# Refining a minibinder against the ribose operon repressor RbsR

The surface covered on RbsR, the bacterial ribose operon repressor, comprised a β-strand, nearby loops and a helix bearing both hydrophobic and acidic side chains. All substitutions were made in the binder, a 68-residue miniprotein, and each trial was compared with the parent, the best design up to that point. The structures and binding outcomes described here were all computed, and none was measured.

Target sequence: MLSANKVAGVIIASHTQNLDKKINIDAPVISIDRIISPDIPAICSDNYQGGVLAAEHLISKGCKKLAHISGSIHLNMDANKRYYGFRDVCEKKGIPHVLIDATEEQFLSMNYESIINILLDNHPDVDGIFTSNDIIAAQAITTCSKRGIKVPEQIKVVGYDDIDLCKIYNPAITTIRQSIDDICMYAVESIISKVENNKPIPSCIIFPVTLIERETT

Starting binder: ERKRRRKKLKILIIVFQDLDRILEKLIQILIKRNAPDVQVIVDADNLEEFRREVDDDRRRKFRVRRIR

Computed backbone of the complex, before any changes:
């Protein structure tokens, strides 16, 4: 248990369970990407809109049946809204979709090959895949390649985050960019302002996302 | 002038393994803000070990550690 008396502020970007009960800190706390408790301010991307953008893009590219591969539905993560945005677009436009959720073990190990193969085996008519992060997207592209499936020609793929790998992968990965620089700046400035000037931190702040089109769609 | 940045101002950062970009950016911002006593924990699964290290080890550095 951390001593709050020796820490001026806390920035959390973790999905560790019961973290609010494991930290007894009498200092300002801000959370990135996760709603830990009602008393802890949270900074998130507009994850619902991220899912909307992904689904709209895949549909605009002519995809007829979509899939979402998630690593977080059973966790209390704001990232679950990525699926909800994607789902709502699919339902509104009458596009069939499936959800494949990674186990916690698969999520923590970042090994998604088996659930990607299950998706491709059980739903061979899927032609557009939206993944909760770019690591899943990269593994989906590699798994398609091992099976002789061409990306983007046969299956289109959209990731999430816009990590540096997206620019250099072959094909380069279409993704949803988070405003990481702005999120981190806000987190640091909010904590410092609370500590130094007792300025209240808003309970929830949402930063925009953008679609970055590359070669996988 | 009334307020001076303390060497005792500690900002604790708890980051999970796949958020390296967030961790790196947070550290860059804190260094730029001249926050001289920043302590970083990656992956808080072992919070009690971290607590002992914070209290006892005056050689605390900008050290990032992940469970991976």
């Amino acid at each position: 248990m951390l001593s709050a008396n020796k820490v001026a502020g806390v920035i959390i970007a973790s999905h560790t369970q019961n973290l609010d009960k494991k930290i007894n800190i009498d200092a300002p706390v801000i959370s990135i990407d996760r709603i830990i408790s009602p008393d802890i301010p949270a900074i998130c991307s507009d994850n619902y809109q991220g899912g909307v953008l992904a689904a709209e893009h895949l549909i605009s590219k002519g995809c007829k049946k979509l899939a979402h591969i998630s690593g977080s539905i059973h966790l209390n993560m704001d990232a679950n809204k990525r699926y909800y945005g994607f789902r709502d677009v699919c339902e509104k436009k009458g596009i069939p979709h499936v959800l494949i959720d990674a186990t916690e073990e698969q999520f923590l190990s970042m090994n998604y090959e088996s659930i990607i193969n299950i998706l491709l085996d059980n739903h061979p008519d899927v032609d557009g895949i939206f993944t909760s992060n770019d690591i899943i997207a990269a593994q989906a592209i590699t798994t398609c390649s091992k099976r002789g499936i061409k990306v983007p020609e046969q299956i289109k793929v959209v990731g999430y985050d816009d990590i540096d790998l997206c620019k250099i992968y072959n094909p380069a990965i279409t993704t949803i960019r988070q405003s990481i620089d702005d999120i981190c700046m806000y987190a640091v400035e909010s904590i410092i302002s609370k500590v130094e000037n007792n300025k209240p931190i808003p309970s929830c702040i949402i930063f925009p996302v953008t679609l970055i089109e590359r070669e996988t769609t | 002038e009334r307020k001076r940045r303390r060497k005792k101002l500690k900002i604790l950062i708890i980051v999970f393994q796949d958020l390296d970009r967030i961790l790196e950016k947070l550290i860059q911002i804190l260094i730029k803000r001249n926050a001289p006593d920043v302590q970083v924990i990656v992956d808080a699964d072992n919070l009690e070990e971290f607590r002992r290290e914070v209290d006892d080890d005056r050689r605390r550095k900008f050290r990032v550690r992940r469970i991976r």

## Trial 1

Glutamine 17 to methionine altered a loop of the starting binder, which had no reliable placement on the target. The variant's predicted binding was on par with the parent's. It too lacked a dependable pose, and the parent stayed.

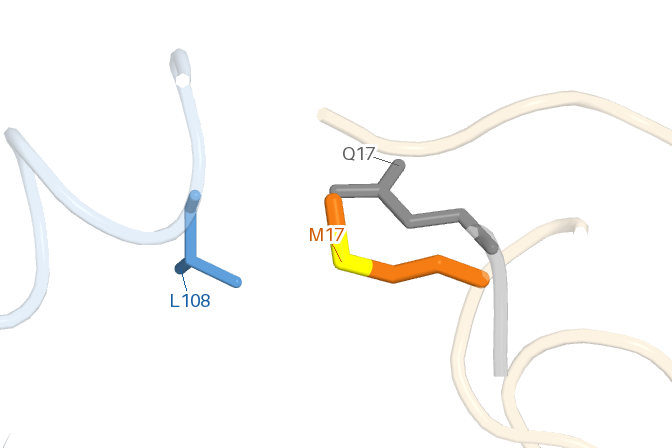
Glutamine 17 to methionine near target Leu108, with the old side chain gray, the new one orange and the target blue. In every panel, a dashed line is a polar contact in that particular model; the discussion ignores those that don't recur across predictions.

## Trial 2

Phenylalanine 16 to aspartate changed the adjacent loop residue, whose contacts were likewise undefined. Predicted binding improved, and this variant became the parent. In the now credible pose, binder Asp16 paired its backbone with target Ala13 and hydrogen-bonded to target Ser14 and the backbone of target His15. A small polar residue probably suited this polar loop better than an aromatic ring.

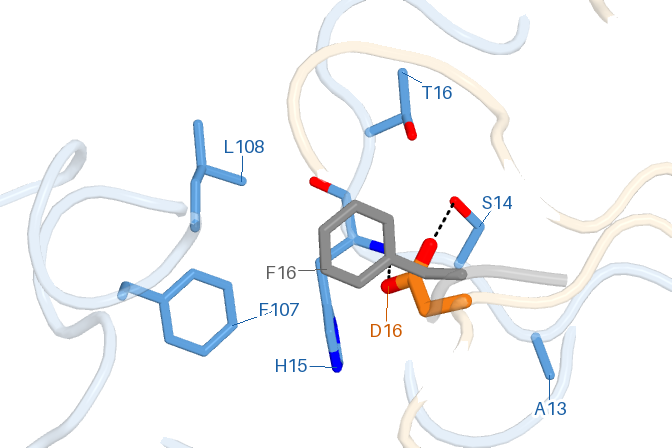
Phenylalanine 16 to aspartate, with target Ala13, Ser14 and His15.

## Trial 3

Isoleucine 13 to methionine and isoleucine 14 to asparagine, in the first strand, accompanied leucine 26 to tryptophan in the second helix. Binder Ile13 had grazed target Ile11; binder Ile14 had lain against target Val10, Ile12 and Ile23; and binder Leu26 had met target Ile11, Ile32 and Cys184.

Grafting these onto the parent greatly loosened its modelled grip. No reliable pose remained. Lost hydrophobic packing at position 14 or crowding at 26 could have been responsible.

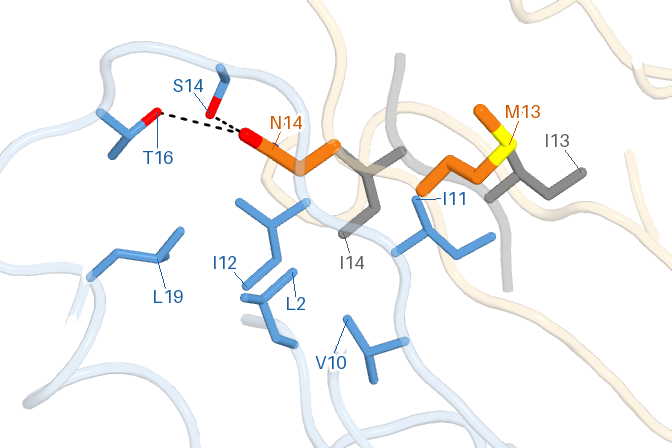
Isoleucine 14 to asparagine and isoleucine 13 to methionine, with target Val10, Ile11 and Ile12.

## Trial 4

Isoleucine 14 to threonine revisited that strand site, while isoleucine 29 to methionine replaced a helix residue resting on target Cys184, Met185 and Val188. The pair made predicted binding weaker, and placement again became uncertain. Both polar replacements at position 14 had fared poorly, suggesting a need for hydrophobic bulk, although neither was tested alone.

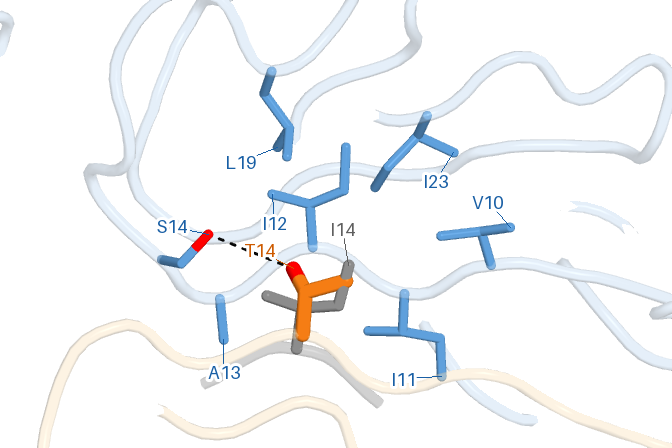
Isoleucine 14 to threonine, with target Val10, Ile12 and Ile23.

## Trial 5

This trial combined arginine 6 to histidine, leucine 47 to lysine and arginine 68 to alanine. Only binder Arg6, in the first helix, had made a persistent contact, a salt bridge to target Glu196.

The variant's computed binding roughly matched that of the parent, which was kept. The bridge disappeared and binder Ala44 left target Thr16, while binder Asp16 gained a hydrogen bond to target His15, perhaps compensating.

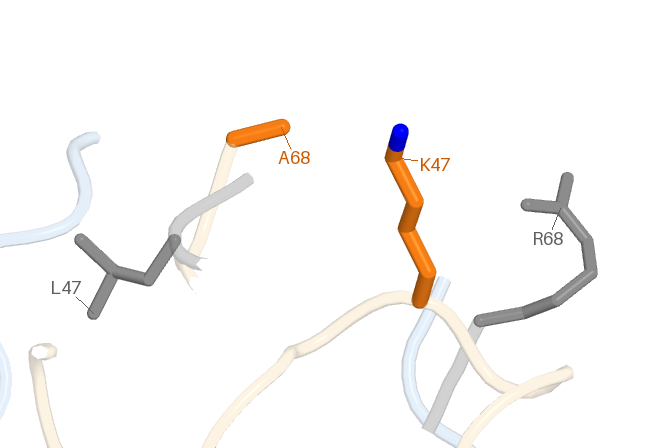
Leucine 47 to lysine and arginine 68 to alanine, with the old binder overlaid on the new pose and no target residue close enough to draw.

## Trial 6

Isoleucine 11 to phenylalanine came with arginine 65 to histidine. Binder Ile11, in the first strand, had touched target Gly9 and Ile11; binder Arg65, in the third, had no lasting partner.

Predicted binding improved greatly, and both substitutions were carried forward. Binder Phe11 still met target Gly9 but now reached target Ile191 and Ile192, while binder His65 made no stable contact. The ring plausibly helped by spanning the target's strand and helix, though its effect was not isolated.

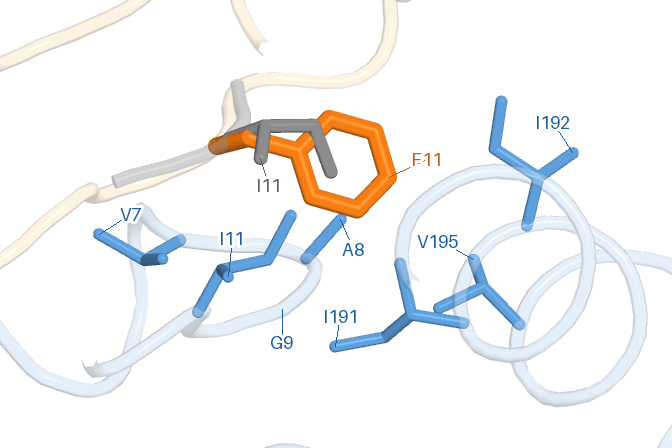
Isoleucine 11 to phenylalanine, with target Gly9, Ile191 and Ile192.

## Trial 7

Lysine 7 to arginine was paired with leucine 12 to valine. Binder Lys7 had no regular contact, whereas binder Leu12 had touched target Val10 and paired its backbone with target Gly9 and Ile11.

Adding both loosened the parent's predicted grip. Binder Val12 kept those interactions and also touched target Val7, and binder Arg7 stayed free, so the contacts did not explain the decline.

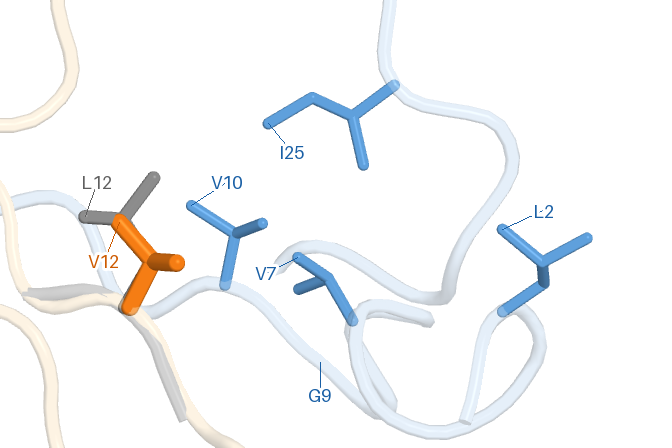
Leucine 12 to valine, with target Val7, Gly9 and Val10.

## Trial 8

Leucine 19 to tyrosine, in a loop, joined leucine 30 to phenylalanine and arginine 33 to tyrosine in the second helix. Binder Leu19 had touched target Ala13, and binder Leu30 target Val188. Binder Arg33 had leaned on target Ile192 and formed a salt bridge with target Glu189.

Together they made predicted binding stronger, giving a new parent. Binder Tyr19 hydrogen-bonded to target His15 and Asp33, and binder Phe30 extended to target Ile11, Ile191 and Ile192. Binder Tyr33 exchanged the salt bridge for a hydrogen bond and added target Met185. The rings probably filled the interface more fully, but their individual shares were unknown.

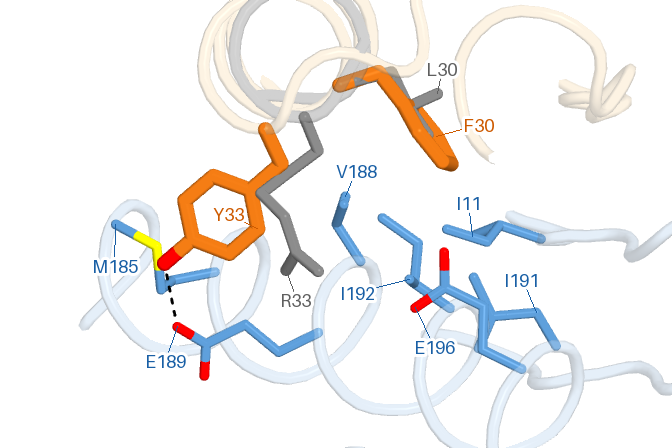
Arginine 33 to tyrosine and leucine 30 to phenylalanine, with target Met185, Val188, Glu189 and Ile192.

## Trial 9

Leucine 26 to phenylalanine accompanied arginine 68 to lysine. Binder Leu26 had nestled among target Ile11, Ile32 and Cys184, and the binder's terminal Arg68 had brushed target Lys22.

This variant's predicted binding was far weaker than the parent's. Binder Phe26 added target Val188, but binder Ile22 lost target Ile32 and binder Lys68 found no partner. The ring may have been too bulky for the helix to sit closely.

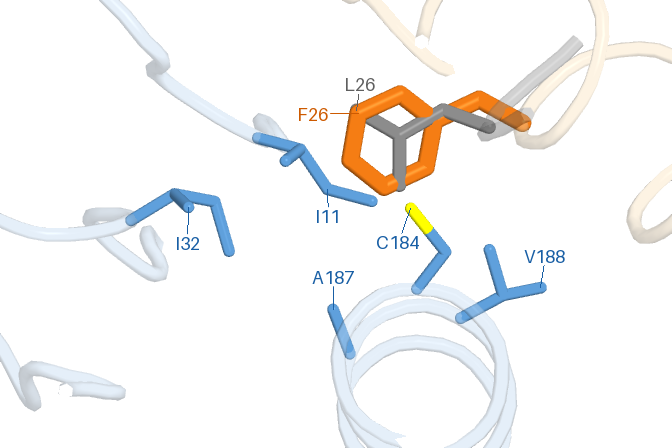
Leucine 26 to phenylalanine, with target Ile11, Ile32, Cys184 and Val188.

## Trial 10

Leucine 12 to valine returned alone. In this parent, the leucine had rested against target Val7 and Val10. Predicted binding held, and the parent was retained. Valine preserved the packing and the backbone hydrogen bonds, suggesting that either aliphatic side chain served.

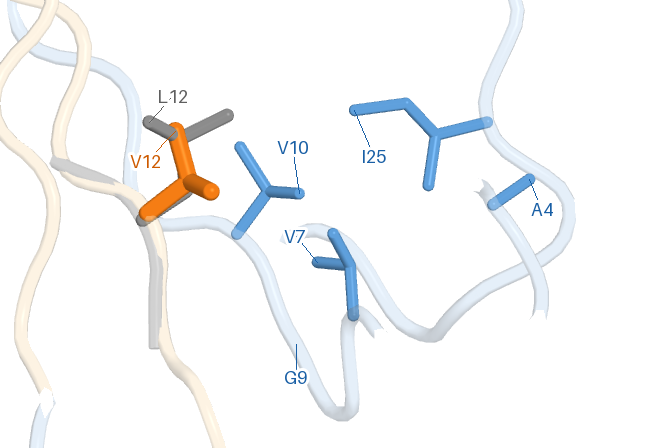
Leucine 12 to valine, with target Val7, Val10 and Ile25.

## Trial 11

Glutamate 1 to leucine, leucine 9 to lysine and arginine 68 to serine all fell in loops. Binder Glu1 had been unengaged, binder Leu9 had touched target Ala8 and Val195, and binder Arg68 had skimmed target Lys22.

Grafting them onto the parent loosened its computed grip. The new residues kept the same contacts, but binder Arg6, Phe30 and Tyr33 lost target Ile192, Ile191 and Met185, respectively, although Tyr33 gained target Val188. A charge at hydrophobic position 9 may have disturbed nearby packing.

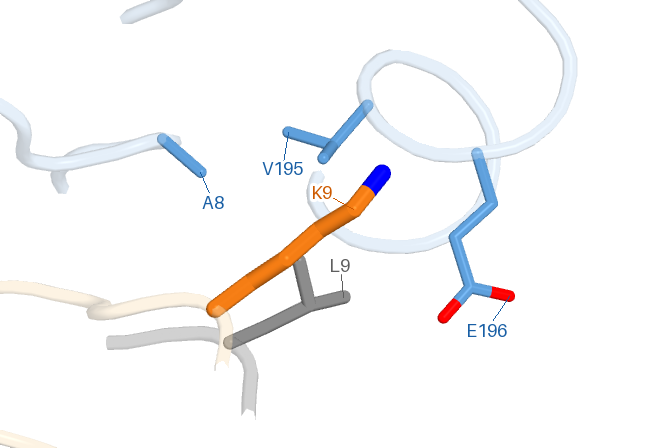
Leucine 9 to lysine, with target Ala8, Val195 and Glu196.

## Trial 12

Phenylalanine 11 to valine came with aspartate 18 to asparagine and tyrosine 19 to glutamine. Binder Phe11 had bridged the target's strand and helix. Binder Asp18 and Tyr19 had hydrogen-bonded to target His15, the tyrosine also to target Asp33.

The substitutions made predicted binding much weaker. Binder Val11 only grazed target Gly9, binder Gln19 scarcely reached target Ala13, and binder Asn18 lay against target Met110. Losing aromatic packing and hydrogen bonds together was the likely cause.

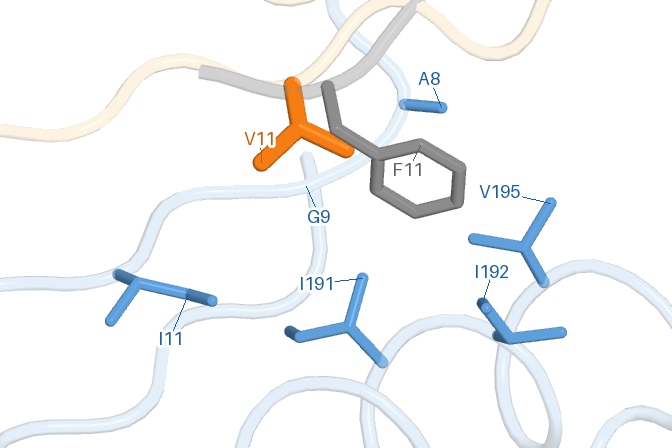
Phenylalanine 11 to valine, with target Gly9, Ile191, Ile192 and Val195.

## Trial 13

Lysine 7 to arginine was tried alone, at a helix position without a consistent target partner. The variant's expected binding was level with the parent's, so the parent stayed. Arginine also remained unengaged. Neither substitution from trial 7 was thus harmful alone, although both were retested on a later parent.

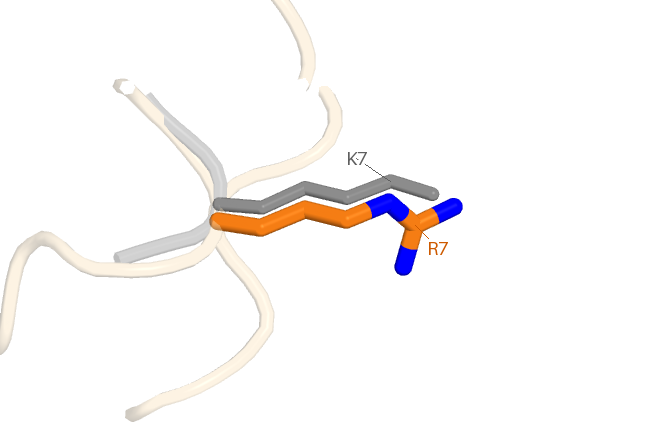
Lysine 7 to arginine, with no target residue near enough to draw.

## Trial 14

Tyrosine 33 to leucine joined isoleucine 67 to methionine and arginine 68 to leucine. Binder Tyr33 had covered target Met185, Glu189 and Ile192; binder Ile67, in the third strand, had met target Leu19; and binder Arg68 had brushed target Lys22.

Predicted binding worsened. Binder Leu33 only skimmed target Val188 and Ile192, and the other replacements made no sustained contact. Losing tyrosine's reach and hydrogen bond probably contributed, as may the lost packing at position 67.

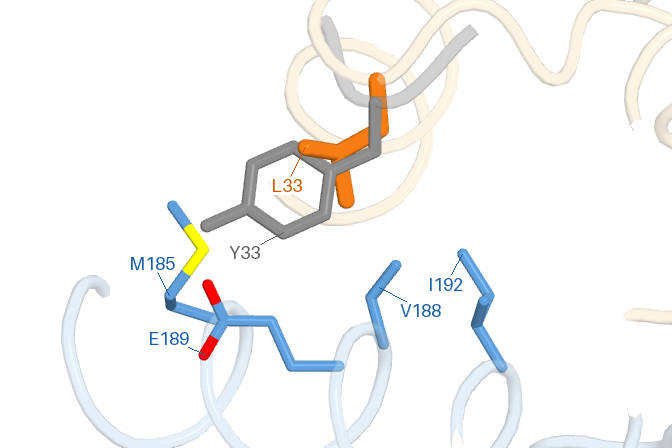
Tyrosine 33 to leucine, with target Met185, Val188, Glu189 and Ile192.

## Trial 15

Lysine 32 to arginine, in the second helix, accompanied glutamine 39 to tyrosine and isoleucine 41 to phenylalanine in the second strand. Binder Lys32 had lightly touched target Met185, binder Gln39 had been free, and binder Ile41 had rested on target Leu2.

Introducing them loosened the parent's modelled grip. Contacts at positions 32 and 39 were unchanged, but binder Phe41 lost target Leu2, and binder Phe30 and Tyr33 shed some packing. The added bulk may have fitted poorly.

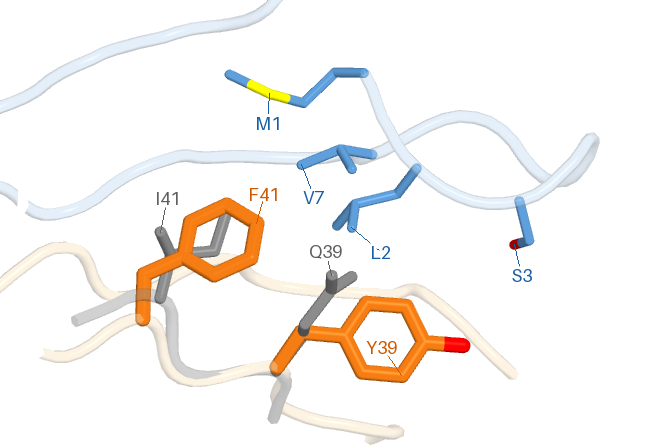
Isoleucine 41 to phenylalanine and glutamine 39 to tyrosine, with target Leu2 and Val7.

## Trial 16

Arginine 21 to asparagine, lysine 25 to leucine and leucine 26 to glutamate all lay in the second helix. Binder Arg21 had touched target Ile163, binder Lys25 had formed a salt bridge with target Asp181, and binder Leu26 had covered target Ile11, Ile32 and Cys184.

The set made predicted binding far weaker. The pose shifted: binder Leu25 took over that hydrophobic patch, binder Glu26 disengaged, and binder Asn21 met target Ile180. The cost of burying a charge probably displaced the helix, and the salt bridge was also gone.

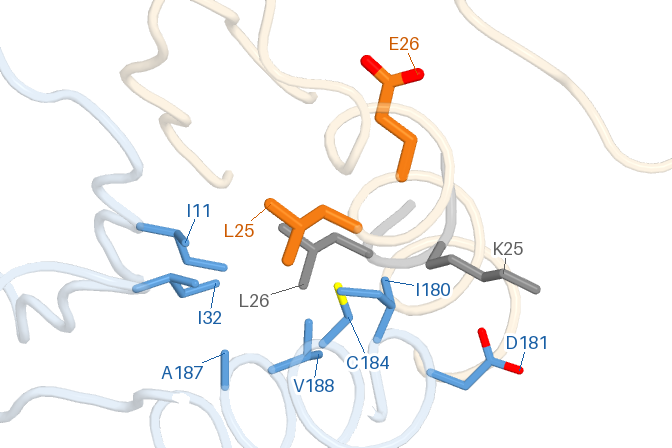
Leucine 26 to glutamate and lysine 25 to leucine, with target Ile11, Ile32, Asp181 and Cys184.

## The resulting design

The best design came from trial 8 and carried Phe11, Asp16, Tyr19, Phe30, Tyr33 and His65. It was predicted to bind far better than the start, with a confidently modelled interface.

Final binder: ERKRRRKKLKFLIIVDQDYDRILEKLIQIFIKYNAPDVQVIVDADNLEEFRREVDDDRRRKFRVHRIR

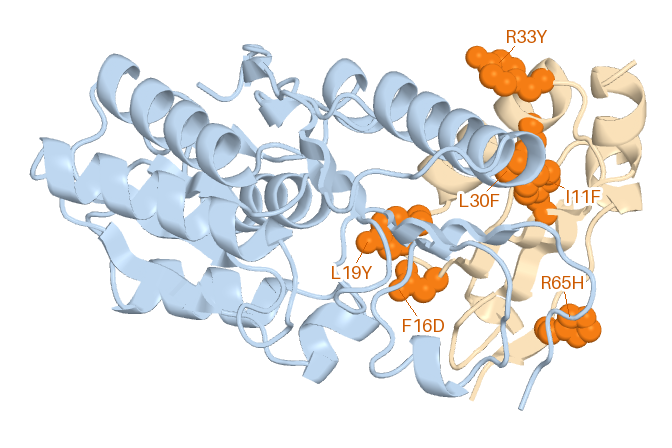
The final complex, with the target pale blue, the binder pale orange and the substituted side chains as orange spheres.

## What the target wanted

The predictions favored a binder strand paired with the target's strand, with an aromatic ring at binder position 11, leucine or valine at 12, and hydrophobic isoleucine at 14. In the following loop they favored hydrogen-bonding residues near target His15: binder Asp16, the only improvement isolated, along with Asp18 and Tyr19. On the binder's second helix, they favored Leu26, Ile29 and Phe30 against hydrophobic surface, flanked by Lys25 and Tyr33 facing target Asp181 and Glu189.

The choices to avoid, all inferred from combined substitutions, were polar residues at binder position 14, rings or a negative charge at 26, and smaller side chains at 11, 19 and 33. More tentatively, the predictions also disfavored a charge at 9 and extra bulk at 41.